# Refining a minibinder against a ParA family protein

The surface this binder covers, on a ParA family protein from Gammaproteobacteria, comprises a leucine-rich helix, an adjoining loop and the edge of a β-strand. The binder, an 81-residue miniprotein, meets it with three helices and a short strand. Every structure here, and every gain, loss or lack of change, is estimated by computation rather than measured.

Target sequence: MCVSATVCSKGGVGKTTSTANLGGLLADAGFRVLLIDLDSQPTLSSYYELSQPAPGGVYELLATDLVDLDQIISKTAIPNLDIVVSNDYRNQLQQLLLNAPNGRFRLIGLLDRFSDRYDAILKRI

Starting binder: SAEDRRARRMARQMRQLLLEINPESSQDFLDYFEENAFRILRMMARGIGEAAAAQGLLELLREFADEYGGDVLFEYRRENQ

Modelled complex:
Amino acid sequence: MCVSATVCSKGGVGKTTSTANLGGLLADAGFRVLLIDLDSQPTLSSYYELSQPAPGGVYELLATDLVDLDQIISKTAIPNLDIVVSNDYRNQLQQLLLNAPNGRFRLIGLLDRFSDRYDAILKRI
Amino acid sequence: SAEDRRARRMARQMRQLLLEINPESSQDFLDYFEENAFRILRMMARGIGEAAAAQGLLELLREFADEYGGDVLFEYRRENQ
Repeated sequence: MCVSATVCSKGGVGKTTSTANLGGLLADAGFRVLLIDLDSQPTLSSYYELSQPAPGGVYELLATDLVDLDQIISKTAIPNLDIVVSNDYRNQLQQLLLNAPNGRFRLIGLLDRFSDRYDAILKRI
Repeated sequence: SAEDRRARRMARQMRQLLLEINPESSQDFLDYFEENAFRILRMMARGIGEAAAAQGLLELLREFADEYGGDVLFEYRRENQ
């Protein structure tokens, strides 16, 4: 049994904090950074104060085809640092991705939508 | 200089965060990362070759993600795409 799998089930506390802090450092260095919190436990989403919370998050990003990015991207209080918050509290995204006609490619195509706005995208799964 | 000290501090912080993301990261890679990140951050702080330096830092992070990234993915804008 992989010990890392057990650590992942414990919510990945060290990885979440480190991902958040790496995003913050990159933003401080002048990069435009997007965090995407794909964890059903919204620990990354709670790490930074939001100056402009969006009404949607990761569920709308992945579950709908006609998403307005301004409705799912929240701005944090840190300049240059934005986040798509975890809001999959019913834990439905894995099943939605498995049932989509082109499920694997859906994530790749969605990331392209951010490439003009951001220099770096950090996902926490 | 103050700029150099800040750039070194930031590079060390990034190194430590990469180690925390994957504790199995090799020390040789982390040494390579820290030194190159320091030089890049120093150039960015001085306003010398900022765009090329910024791309270089993102490429170092992509090297980390390719070898050690696991649950964390890096995507970046490419100048020549």

Each trial modifies the best design so far, called the baseline, and is compared with it. Residues belong to the binder unless marked as the target's.

## The helical face and its neighbouring loops

Trial 1 puts phenylalanine in place of Met44 and glycine in place of Tyr76, and predicted binding is reduced. Met44 rests against target Phe31, while Tyr76 only grazes target Asp119. The variant cannot be placed reliably, so its contacts are unknown, though glycine may loosen the binder's strand.

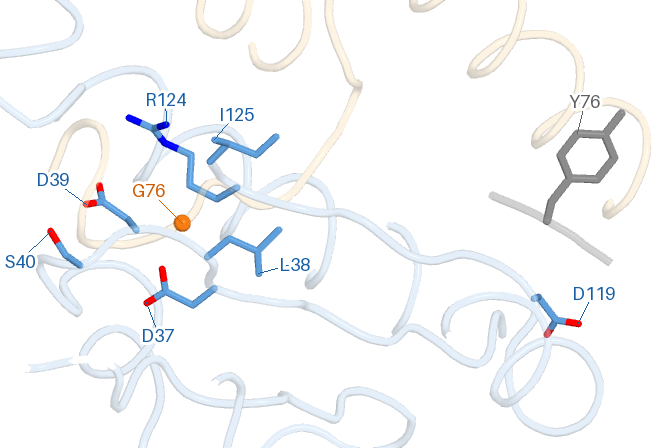
Glycine in place of Tyr76, overlaid on the earlier pose near target Asp119 and Arg124, with the old side chain gray, the new residue orange and target residues blue. These views use one predicted model apiece and draw its polar contacts as dashes; some don't hold up in repeat predictions, and the text doesn't count them.

With phenylalanine in place of Leu17 and lysine in place of Arg77, trial 2 is predicted to bind far worse. Leu17 lies against target Ser18, Asn21 and Leu22, and Arg77 makes a backbone hydrogen bond and a salt bridge with target Asp119. Again the new pose is uncertain, so crowding by the ring is only a possibility.

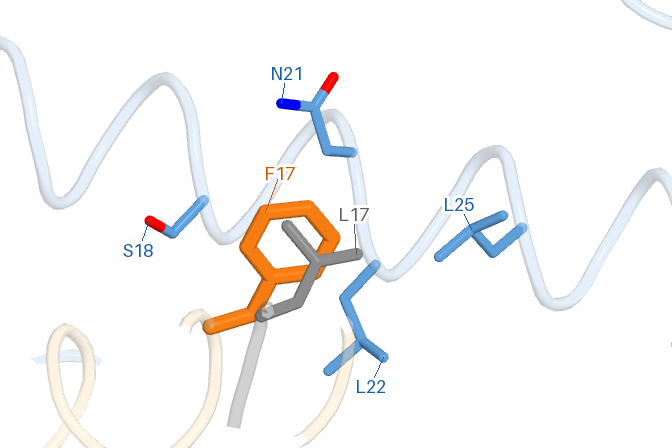
Phenylalanine in place of Leu17, beside target Ser18, Asn21, Leu22 and Leu25.

Trial 3 has alanine in place of Ser25 and arginine in place of Ala54, and the modelled interface improves. Position 25 has no lasting contact before or after. Arg54 keeps alanine's contact with target Phe31, adding a hydrogen bond to the backbone of target Gly30 and a salt bridge to target Asp119. Its reach and charge probably explain the gain, and both substitutions enter the baseline.

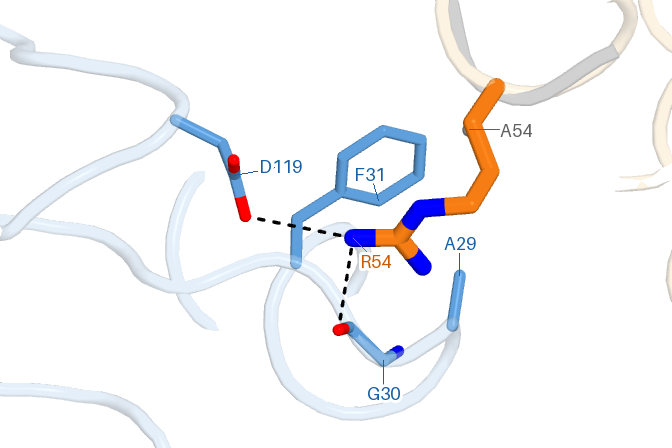
Arginine in place of Ala54, with target Ala29, Gly30, Phe31 and Asp119.

## Along the paired strands

Trial 4, with methionine in place of Gln13 and glycine in place of Phe74, is predicted to bind worse. Met13 only brushes target Leu25, where glutamine packed, and Gly74 gives up the ring's contacts with target Ala120 and Leu122. The binder shifts, losing the backbone bond from Leu73 to target Lys123 and the Arg54 salt bridge, despite some new contacts elsewhere.

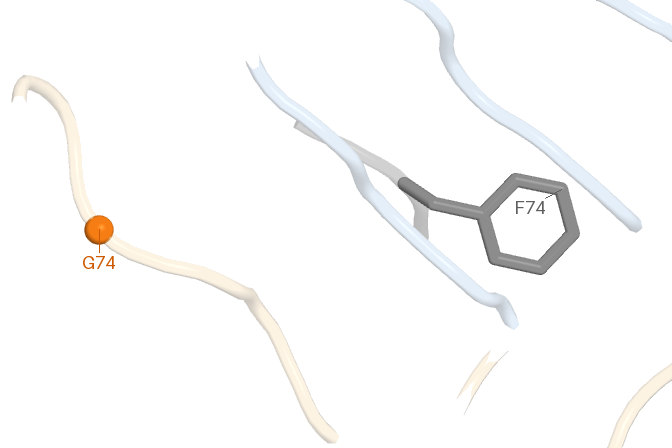
Glycine in place of Phe74, with the old binder overlaid on the new pose.

Trial 5 combines methionine in place of Leu17, phenylalanine in place of Leu73 and serine in place of Tyr76. The modelled interface deteriorates sharply. Met17 loses touch with target Ser18, and position 76 stays marginal. Phe73 lacks leucine's packing against target Thr6 and Lys123 and its backbone bond to the latter, suggesting weakened strand pairing.

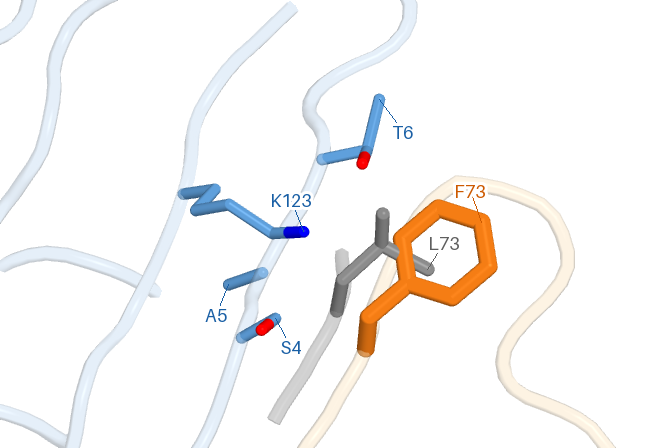
Phenylalanine in place of Leu73, near target Thr6 and Lys123.

Trial 6 combines alanine in place of Leu17, phenylalanine in place of Ala65 and glutamine in place of Leu73. Predicted binding is improved. Ala17 retains only the contact with target Leu22, but Phe65 reaches target Leu22 and Leu122, which alanine did not. Gln73 preserves the backbone bond to target Lys123, adds a side-chain hydrogen bond to it and meets target Ile125. Either gain could be responsible, and all three substitutions are carried forward.

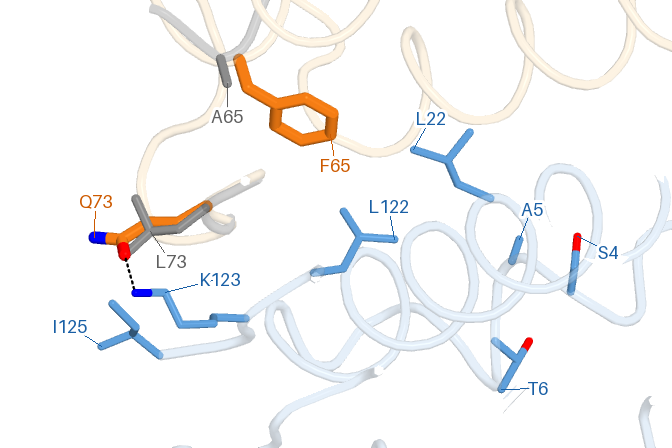
Glutamine in place of Leu73 and phenylalanine in place of Ala65, with target Leu22, Leu122, Lys123 and Ile125.

## The polar rim and outer surface

In trial 7, glutamate in place of Ile21 and methionine in place of Arg54 greatly reduce predicted binding. Ile21 packed against target Ser18, which glutamate merely skims. Met54 still touches target Phe31 but cannot supply arginine's hydrogen bond or salt bridge. Other contacts also go, including that of Phe65 with target Leu122.

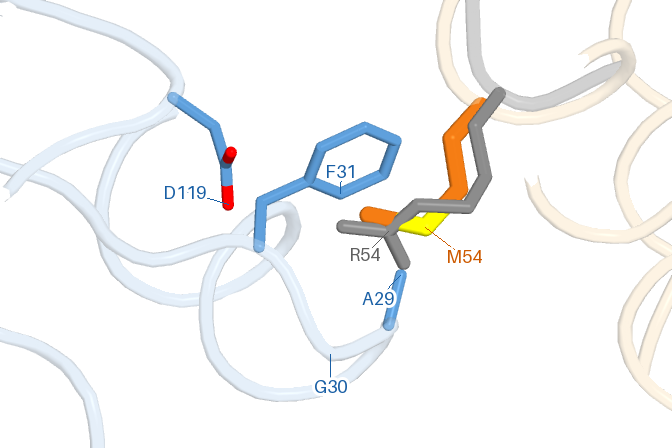
Methionine in place of Arg54, beside target Gly30, Phe31 and Asp119.

Trial 8 places arginine in place of Glu20 and tyrosine in place of Phe74, leaving predicted binding essentially unchanged. Arg20 drops the hydrogen bond to target Ser18, while Tyr74 holds target Leu122 but not target Ala120. Neither lost contact appears essential, and the baseline stays.

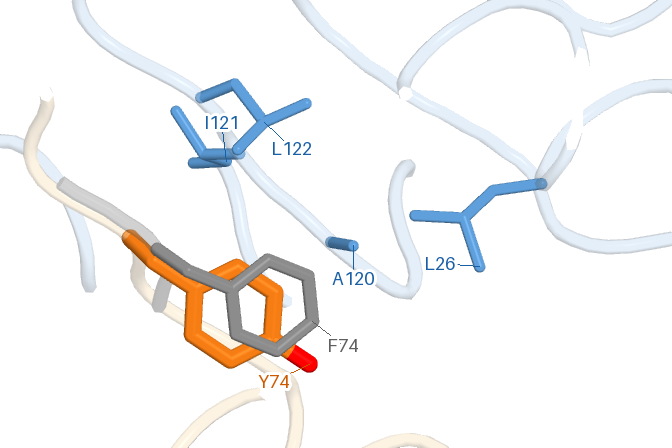
Tyrosine in place of Phe74, near target Leu26, Ala120, Ile121 and Leu122.

With asparagine in place of Ile40 and glutamate in place of Ile48, trial 9 is predicted to bind better. Neither position steadily touches the target, before or after. Elsewhere, Arg6 gains a hydrogen bond to the backbone of target Asp28, and Arg77 stops packing against target Asp119. The contacts do not clearly explain the improvement, but both substitutions join the baseline.

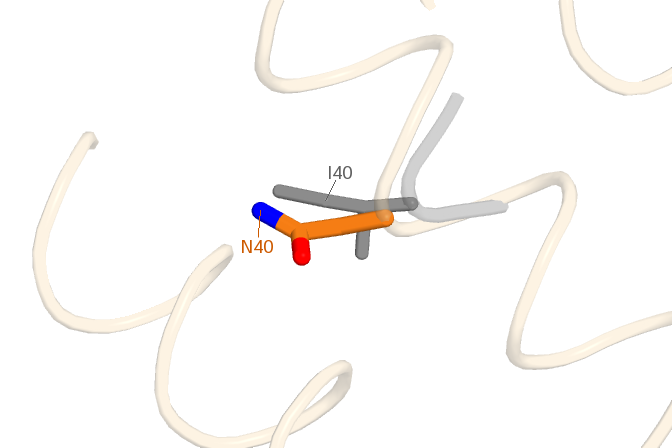
Asparagine in place of Ile40, with no target residue near enough to show.

## Around the target's helix and phenylalanine loop

Trial 10 has serine in place of Arg54 and tyrosine in place of Phe65, and the modelled interface deteriorates. Tyr65 keeps the ring's contacts with target Leu22 and Leu122. Ser54 touches target Phe31 but loses the bonds to target Gly30 and Asp119, which seems the likelier cause.

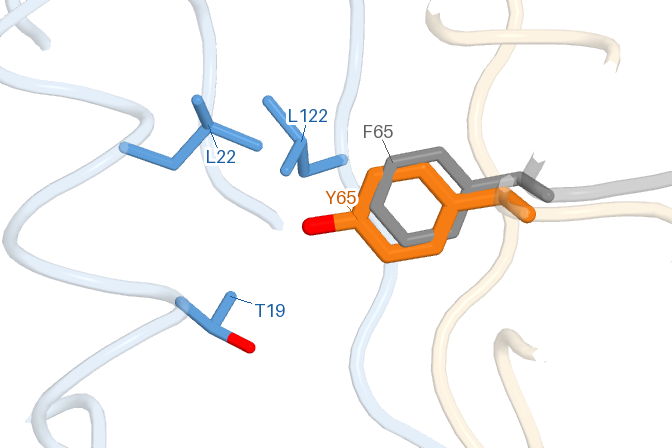
Tyrosine in place of Phe65, with target Thr19, Leu22 and Leu122.

Glutamine in place of Ala17 and methionine in place of Leu57 leave predicted binding about level in trial 11. Where alanine made glancing contact, Gln17 hydrogen-bonds to target Ser18 and Asn21, and Met57 lies against target Phe31 as leucine did. The new bonds may only repay the cost of displacing water, and neither substitution is kept.

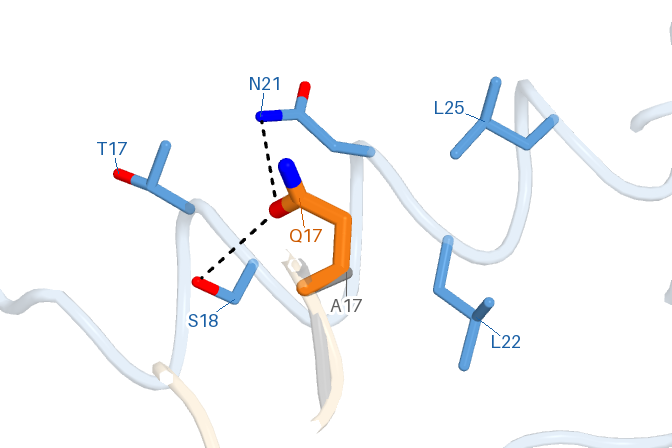
Glutamine in place of Ala17, beside target Ser18, Asn21, Leu22 and Leu25.

Trial 12, with isoleucine in place of both Gln13 and Arg54, is predicted to bind much worse. Position 13 still meets target Leu25, and position 54 still meets target Phe31, but arginine's polar bonds vanish. Arg6 and Met10 also lose their hold around target Asp28 and Ala29. Hydrophobic contact alone seems a poor substitute at position 54.

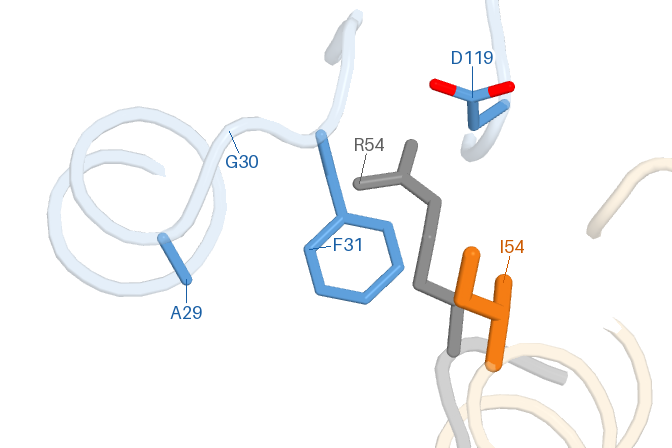
Isoleucine in place of Arg54, near target Gly30, Phe31 and Asp119.

Trial 13 brings serine in place of Ala17 and tyrosine in place of Phe64, and predicted binding is about the same. Serine, like alanine, only brushes the target helix, and position 64 stays out of steady contact. New contacts elsewhere, including a hydrogen bond from Tyr68 to target Lys15, bring no evident benefit, so the baseline stands.

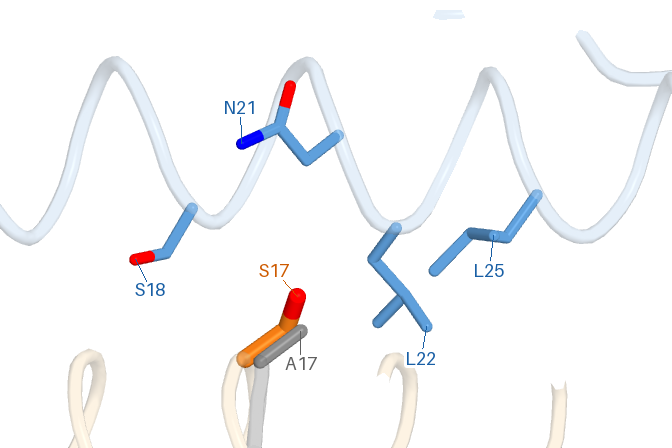
Serine in place of Ala17, with target Ser18, Asn21, Leu22 and Leu25.

With glutamate in place of Arg6 and leucine in place of Arg54, predicted binding is greatly reduced in trial 14. Glu6 loses the hydrogen bond to target Asp28, whose charge may repel it. Leu54 keeps only the contact with target Phe31, like the other replacements for this arginine.

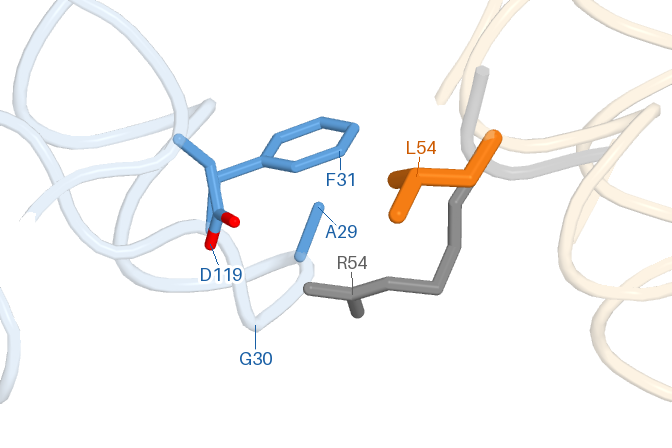
Leucine in place of Arg54, beside target Gly30, Phe31 and Asp119.

## The strand edge and the leucine patch

Trial 15 puts leucine in place of Ile21 and glutamate in place of Gln73, and the modelled interface holds about steady. Leu21 retains the contact with target Ser18. Glu73 keeps the backbone pairing and trades a hydrogen bond to target Lys123 for a salt bridge, apparently an even exchange. The baseline is retained.

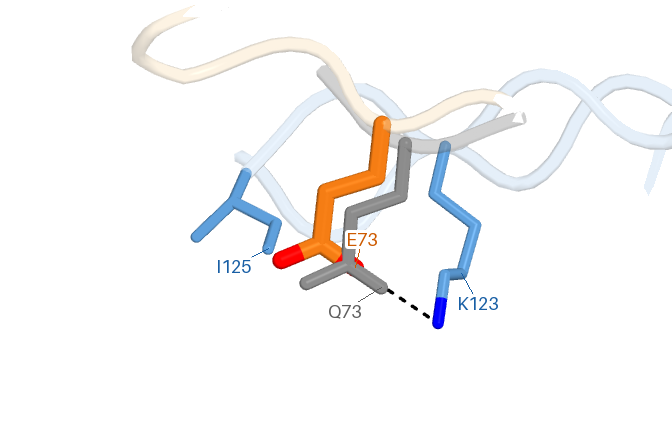
Glutamate in place of Gln73, next to target Lys123 and Ile125.

Trial 16, with tryptophan in place of Met14 and glutamine in place of Val72, is predicted to bind far worse. Met14 spans target Leu22, Leu25 and Leu26, whereas tryptophan misses the first. Gln72 exchanges packing against target Lys15 for a hydrogen bond to target Thr19. Arg6 and Met10 lose contacts too, suggesting that the bulky ring displaces the binder's first helix.

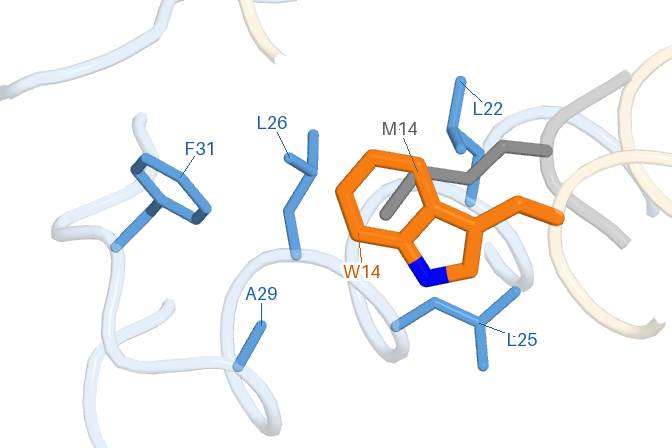
Tryptophan in place of Met14, among target Leu22, Leu25, Leu26, Ala29 and Phe31.

## What this surface wants

The best design is that of trial 9, predicted to bind far better than the start, with a confidently modelled interface. It carries the substituted residues Ala17, Ala25, Asn40, Glu48, Arg54, Phe65 and Gln73.

Final binder: SAEDRRARRMARQMRQALLEINPEASQDFLDYFEENAFRNLRMMARGEGEAAARQGLLELLREFFDEYGGDVQFEYRRENQ

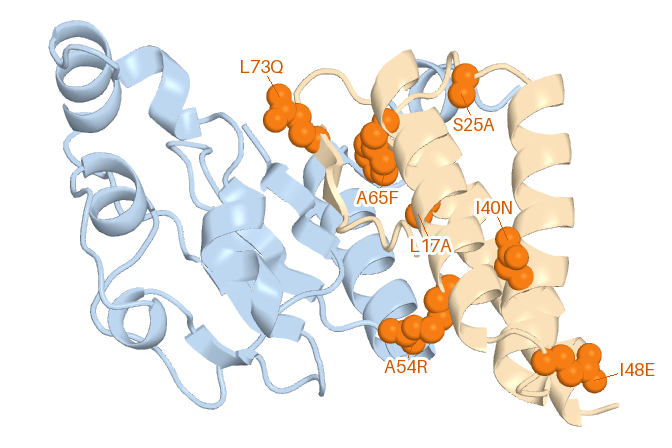
The final complex, with the target pale blue, the binder pale orange and side chains that differ from the start as orange spheres.

Because substitutions always come in groups, individual roles are inferred. The predictions favor a hydrophobic centre, with Met14, Leu61, Phe65 and an aromatic ring at position 74 covering the target's leucines, and Met44, Leu57 and Leu58 surrounding target Phe31. Beside it they favor arginine at position 54, linking target Gly30 and Asp119: every variant that replaces this arginine fares worse. They also favor intact backbone pairing with target Ile121, Lys123 and Ile125, with glutamine or glutamate at position 73.

Position 17 tolerates alanine, serine or glutamine, and polar residues suit positions 40 and 48 as a pair. The predictions argue against glycine in the strand, large rings at positions 14, 17 and 73, and negative charge at positions 6 and 21, though each of these shares the blame with another substitution.